Designing a minibinder against the HMA domain-containing protein of Caldimonas brevitalea

Target sequence: MDGLQWVGKTATVMLFVGQSVTTPAFGCGVCVEDKMAATYDHDVVQRAAAQKRLVVFCNVKGVVKPEQMLQAAKSIPGVDADTVRASAQPMALSFALDPGVQTPERAVARVAALLGPTTEVSLIRTLSPR

Starting binder: SNEEKEIIEKIIKKFQELIQYEKLREKYKKEGKKANLKQVEKIIERIEIFIRILFFELKQLLN

Computed backbone of the complex, before any changes:
Amino acid sequence: MDGLQWVGKTATVMLFVGQSVTTPAFGCGVCVEDKMAATYDHDVVQRAAAQKRLVVFCNVKGVVKPEQMLQAAKSIPGVDADTVRASAQPMALSFALDPGVQTPERAVARVAALLGPTTEVSLIRTLSPR
Amino acid sequence: SNEEKEIIEKIIKKFQELIQYEKLREKYKKEGKKANLKQVEKIIERIEIFIRILFFELKQLLN
């Protein structure tokens, strides 16, 4: 029974926060998956595959309303306006894209530029039809 | 086929995670922890959706 052992345990418990280590709800390893799931639309993905279009999933950070994300993405050349989906919690964005008109990287960069310097938009994943 | 195996392994891992969260859902339901229960139910829904994404990717590889 030594206080040094409990001090080491106390530091671990501070990170533990009750049952926090076993609650993957806070796990950053799934943050990308949650953002994709939050903006997934099955009909959009199915139609994009049939039309040989990409589905682009984006991470968004900053203070921005879903309506702003929708309007920014809808204005991008190659983006199918009817396919844009946005989420506030978690902050995320997705859309179908015609790769003959616009690359996913440039589309994401254009959305980021439209939302301004306080907003970060980055590419998570692109679903490509085969 | 390494891409196919990798996706299949991710699917299996996600089903294992789903099973763990379903157990946690039952625990919070029994304990009457409504806020925790709602949070877990959202996580379960998102895991299920991500499994659909993984199946889509697998289907594209298989044609």
């Amino acid at each position: 029974m030594d206080g040094l052992q409990w001090v080491g345990k106390t530091a671990t418990v501070m990170l533990f926060v009750g049952q926090s280590v076993t609650t993957p709800a806070f796990g950053c390893g799934v943050c990308v998956e949650d953002k994709m799931a939050a903006t997934y639309d099955h009909d959009v993905v199915q139609r994009a595959a049939a039309q040989k279009r990409l589905v682009v999933f984006c991470n968004v950070k900053g203070v921005v309303k879903p309506e702003q994300m929708l309007q920014a993405a809808k204005s991008i050349p190659g983006v199918d306006a009817d396919t844009v989906r946005a989420s506030a919690q978690p902050m995320a964005l997705s859309f179908a894209l015609d790769p003959g008109v616009q690359t996913p990287e440039r589309a994401v960069a254009r959305v980021a530029a439209l939302l301004g310097p306080t907003t970060e938009v980055s590419l998570i994943r692109t679903l490509s039809p085969r | 086929s390494n891409e196919e195996k990798e996706i299949i392994e991710k699917i299996i891992k996600k089903f294992q995670e789903l099973i763990q969260y379903e157990k946690l859902r039952e625990k919070y339901k029994k304990e009457g922890k409504k806020a925790n229960l709602k949070q877990v139910e959202k996580i379960i829904e998102r895991i299920e959706i991500f499994i659909r994404i993984l199946f889509f990717e697998l289907k594209q590889l298989l044609n």

Every structure and outcome here is a model's prediction about the interface, not a laboratory measurement.

Problem: The starting binder is the first working design. How does it respond to Y21I in its first helix and Q39R in its second?

Solution: Predicted binding is essentially unchanged, so the working design stays. Binder Y21 only grazes target P24, and I21, Q39 and R39 have no lasting contact. The pose shifts and binder E17 leaves the like-charged target E33, with no net benefit.

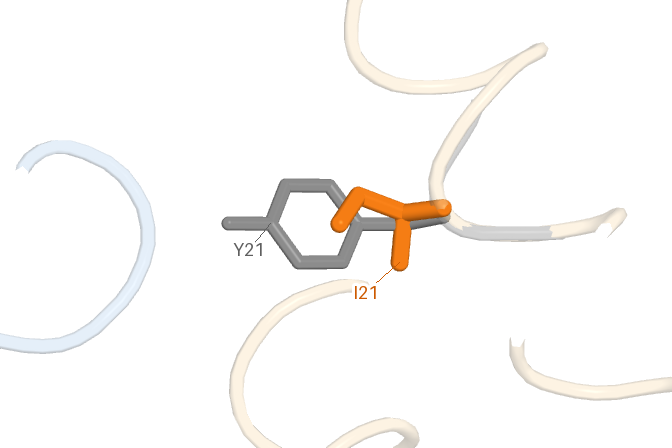
Y21I, with no target residue close enough to draw; close-ups show old side chains in gray, new ones in orange and target residues in blue. The close-ups each come from a single predicted structure, whose polar contacts are dashed; the description keeps to bonds found in a majority of the models.

Problem: What do F50I and R52F, both in the second helix, do?

Solution: Predicted affinity is lower, and both edits are dropped. Binder F50 lies against target E33 and M36, while R52 only brushes target Y40 and H42. The variant cannot be placed reliably, so its contacts are unknown. Branched isoleucine may cover less surface than the flat ring.

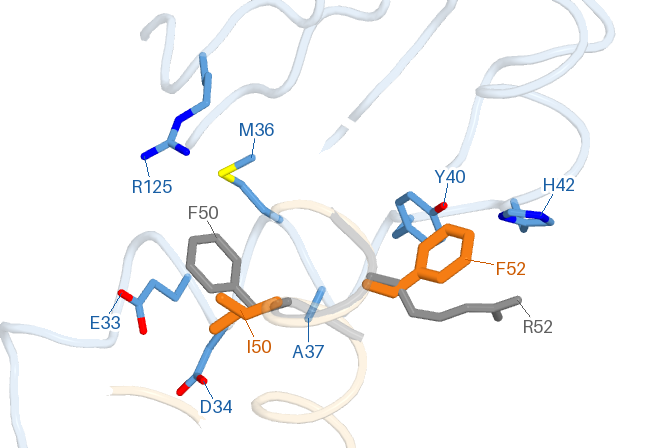
F50I and R52F with target E33, M36, Y40 and H42.

Problem: How does the pair E3K and I49F fare?

Solution: It comes out behind in the prediction. Binder E3 has only a faint contact with target R130, whereas I49 nestles against target A37 and Y40. No dependable pose emerges. A ring may fit poorly at 49, or lysine may be repelled by the arginine.

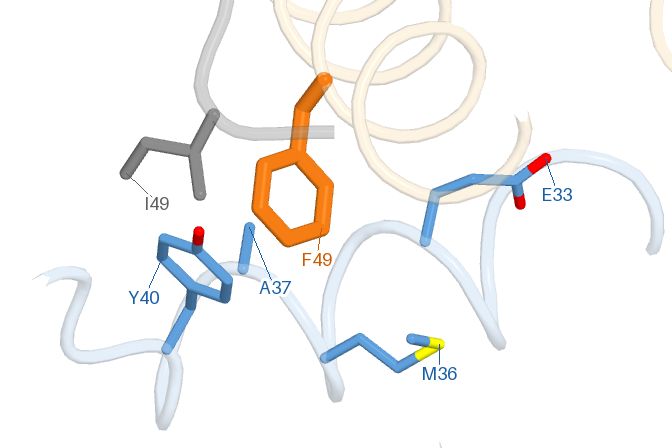
I49F with target M36, A37 and Y40.

Problem: What follows from Y21E with I49M?

Solution: A predicted loss, with the binder's placement uncertain. Methionine keeps position 49 hydrophobic but is longer and more flexible, so it may match target A37 and Y40 less well. The new charge at binder position 21, near target P24, could also contribute.

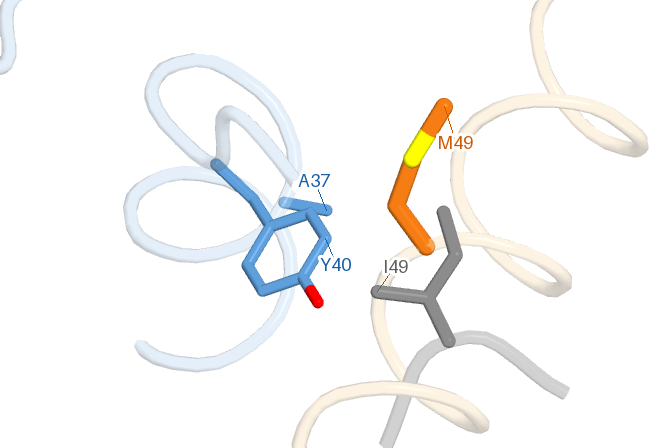
I49M with target A37 and Y40.

Problem: What happens with the neighboring edits F56W and E57Y?

Solution: Predicted binding is weaker. Binder F56 covers a hydrophobic patch of target V45, A49 and L127, and E57 rests on L127 while forming a salt bridge with target R125. The model finds no convincing pose for the variant. Tyrosine gives up the charge pairing, and tryptophan may crowd the patch.

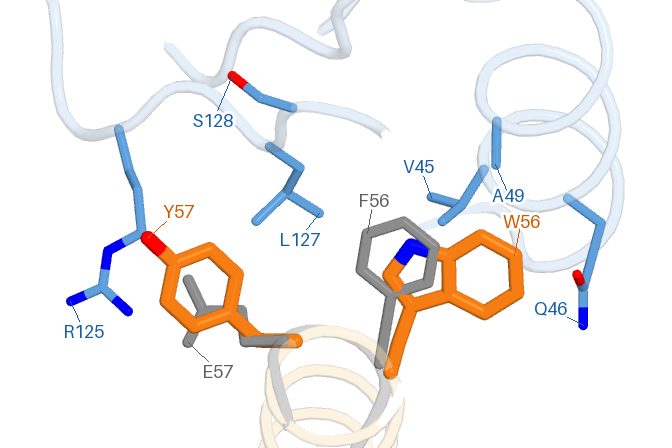
F56W and E57Y with target V45, A49, R125 and L127.

Problem: How do F50N and I53V compare with the working design?

Solution: Predicted binding is reduced. Binder I53 sits among target M36, Y40 and L127, and shares M36 with binder F50. The new arrangement is unresolved, but both replacements are smaller and asparagine is polar, so the middle of the interface probably loses hydrophobic cover.

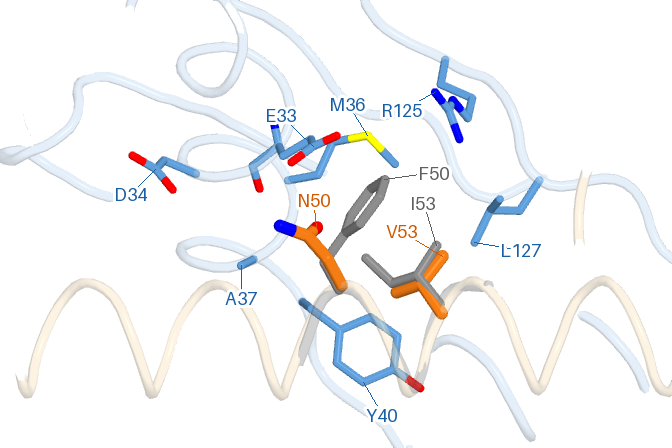
F50N and I53V with target E33, M36, Y40 and L127.

Problem: What is the effect of R46H and R52Q in the second helix?

Solution: A predicted gain, and this variant becomes the working design. Binder R46 lies along target D34, A37 and P90 and hydrogen-bonds to the backbone of target Q89. H46 instead hydrogen-bonds to D34 while staying against A37. Q52, like the arginine, just skims target Y40 and H42. The pose shifts, taking binder E17 away from target E33. A compact ring at 46 may help, though the edits are not tested separately.

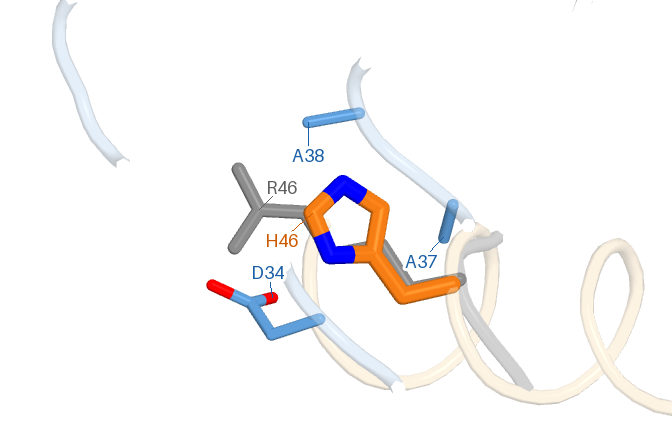
R46H with target D34, A37 and A38.

Problem: With H46 and Q52 in place, what do F50E and L54W do?

Solution: Predicted affinity is much lower, and no trustworthy pose remains. Glutamate replaces the ring beside target E33 and M36, plausibly setting acid against acid. Binder L54 hardly reaches target R125, and the bulky tryptophan's share in the loss is unknown.

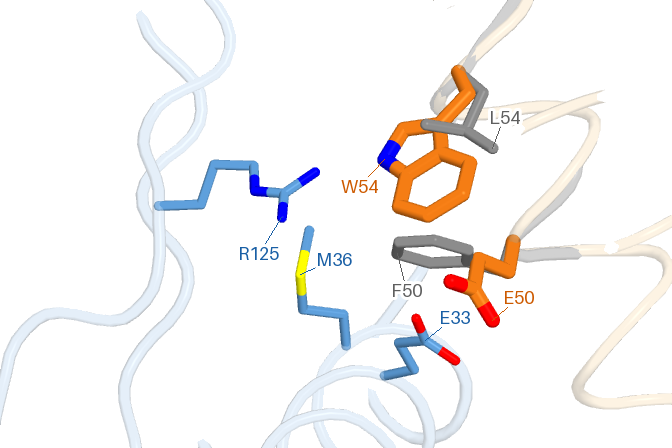
F50E and L54W with target E33, M36 and R125.

Problem: How does the working design take I49V and L61M?

Solution: The variant comes out far behind in the prediction. In a shifted pose, binder V49 still meets target A37 and Y40, and M61 loses leucine's slight touch on target R130. Valine may fill its space less fully, but the contacts do not explain so large a drop.

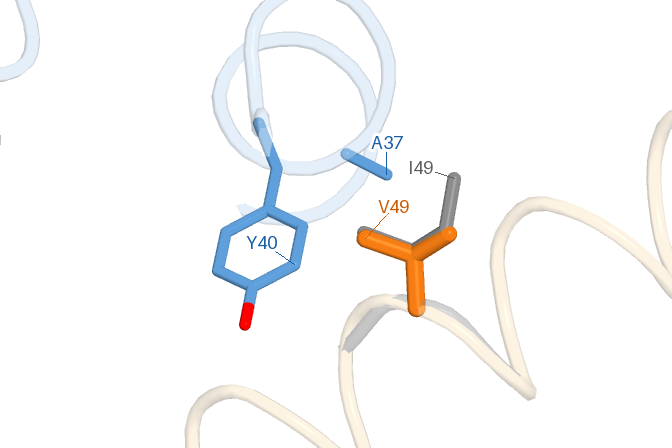
I49V with target A37 and Y40.

Problem: What comes of combining F56I and E57K?

Solution: Predicted binding is weaker. The binder adopts a different pose, in which I56 touches target Y40 and L127 but not V45 or A49. K57 forms a salt bridge with target E33, yet lies against the positive R125, glutamate's former partner. The new bridge apparently does not make up for the disruption.

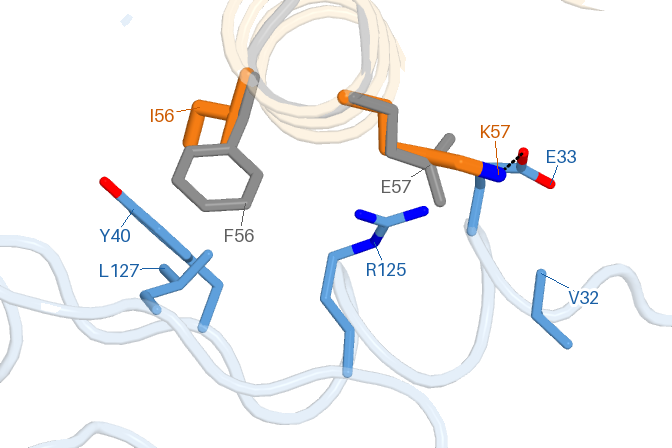
F56I and E57K with target E33, Y40, R125 and L127.

Problem: What about I49P together with F50Q?

Solution: The predicted loss is large, and the binder has no reliable placement. Both edits replace hydrophobic side chains facing the target's stretch from E33 to Y40. Proline also lacks the backbone hydrogen that a helix needs, so it may distort the binder's second helix.

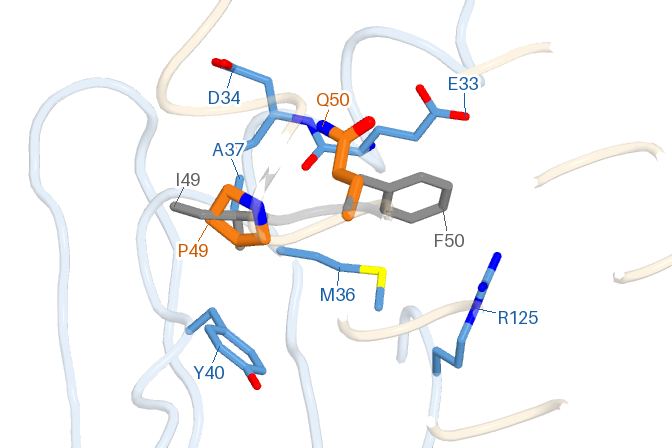
I49P and F50Q with target E33, M36, A37 and Y40.

Problem: How do I43K and H46F, a helical turn apart, perform?

Solution: Predicted affinity is much higher, and both edits join the working design. Binder I43 has no stable partner, but K43 forms a salt bridge with target D34. F46 gives up histidine's hydrogen bond to D34 and spreads over target D34, A37, A38 and P90 as the pose shifts. The two may divide the work, lysine pairing with the acid while the ring covers the largely nonpolar surface beside it.

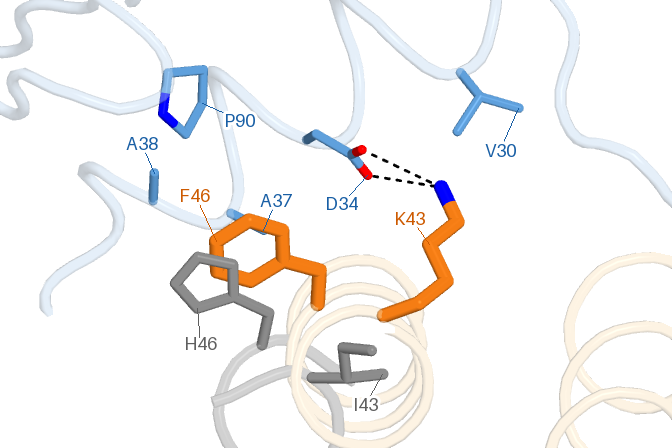
I43K and H46F with target D34, A37, A38 and P90.

Problem: Starting from the design with K43 and F46, what do F56L and Q60E do?

Solution: Predicted binding is about the same, and neither edit is kept. Binder L56 contacts target Y40 and V45, leaving A49 and L127. Binder Q60 lies against target P129 and R130 and hydrogen-bonds to the R130 backbone; E60 bonds to the backbone of target S128 instead. As the pose shifts, binder N63 reaches R130, I53 leaves L127, and K10 moves away from the like-charged target R125. These changes may cancel out.

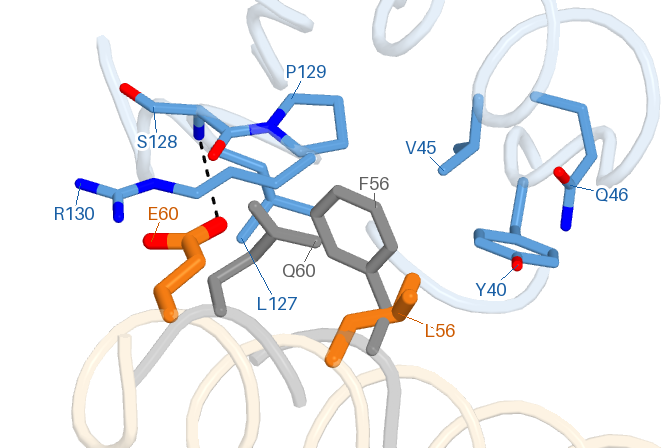
F56L and Q60E with target Y40, V45, L127, S128 and R130.

Problem: What results from E17P in the first helix and E57K in the second?

Solution: Predicted binding is sharply reduced, with no credible pose. Binder E17 has no persistent target contact, but proline could bend its helix. Lysine at 57 again reverses the charge that pairs with target R125. Either could be responsible.

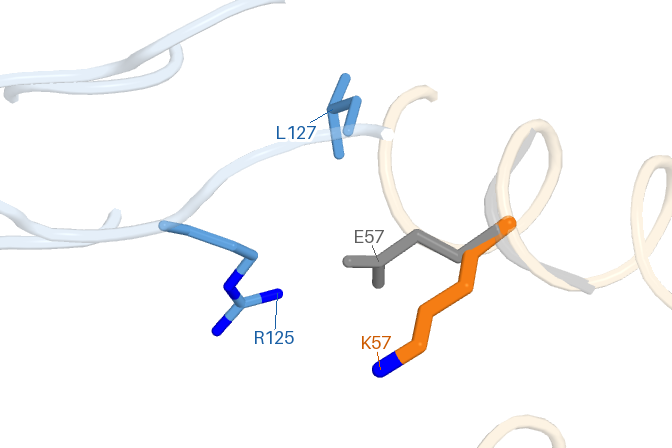
E57K with target R125 and L127.

Problem: How do the same positions respond to E17L and E57N?

Solution: This is a large predicted loss. Binder L17, like the glutamate, holds no lasting contact. N57 loses the salt bridge to target R125 and scarcely reaches L127. The pose shifts, and binder K10 moves clear of R125 without rescuing the variant. Losing the long acidic side chain at 57 is the likelier cause.

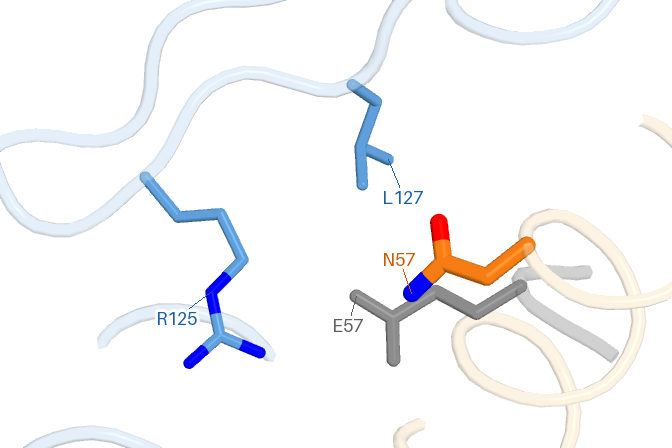
E57N with target R125 and L127.

Problem: What do F50Y and L61A do to the working design?

Solution: Predicted binding is improved, and both are carried forward. Binder Y50 keeps the ring against target E33 and M36 and adds a hydrogen bond to target R125, with a shift in pose. A61, like leucine, only grazes target R130. The added hydroxyl is a plausible source of the gain, though the alanine may contribute.

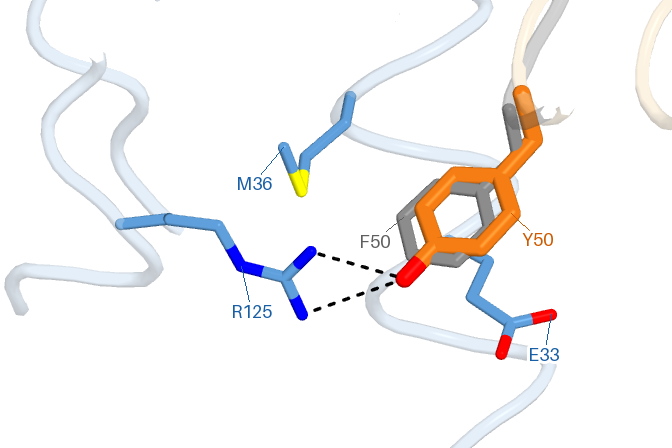
F50Y with target E33, M36 and R125.

Problem: With Y50 and A61 in place, how do K14Y and A61S fare?

Solution: Predicted binding is far weaker, so the working design stands. Binder K14 forms a salt bridge with target E33; Y14 rests against that residue and hydrogen-bonds to it, but carries no charge. S61 loses the light contact with target R130, and the salt bridge from binder E3 to R130 also disappears. The lost charge pairs may account for the drop.

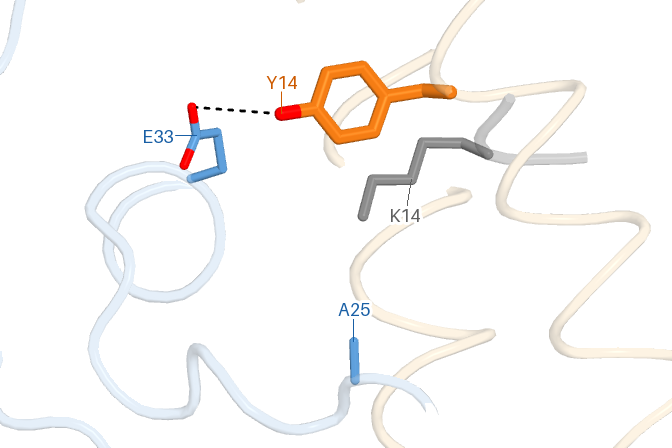
K14Y with target A25 and E33.

The best design carries I43K, R46F, F50Y, R52Q and L61A. Its interface is confidently modelled, and its predicted binding is far stronger than that of the starting binder.

Final binder: SNEEKEIIEKIIKKFQELIQYEKLREKYKKEGKKANLKQVEKKIEFIEIYIQILFFELKQALN

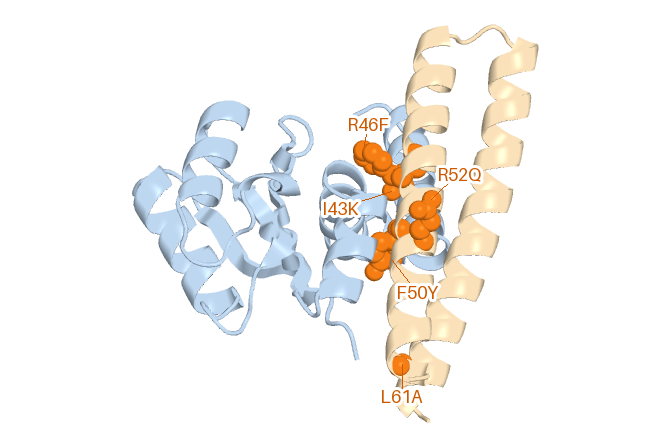
The final complex, with the target pale blue, the binder pale orange and side chains that differ from the start as orange spheres.

Because the edits come in pairs, lessons about single positions are inferences. The predictions favor a hydrophobic face on the binder's second helix: F46 over target A37, A38 and P90; I49 against target A37 and Y40; Y50 on target E33 and M36, with its hydroxyl reaching R125; and I53 among target M36, Y40 and L127. Binder F56 covers target V45, A49 and L127, although leucine is tolerated there alongside E60.

Around that face, the predictions favor complementary charges: binder K14 for target E33, K43 for target D34, and E57 for target R125. At the edges, binder E3, Q60 and N63 engage target R130, and binder Y21 and K43 touch target F26. The changes to avoid, judging by the predicted losses, are replacing I49, removing the ring at 50, shrinking I53, giving up the charge at 14 or 57, and putting proline into either helix.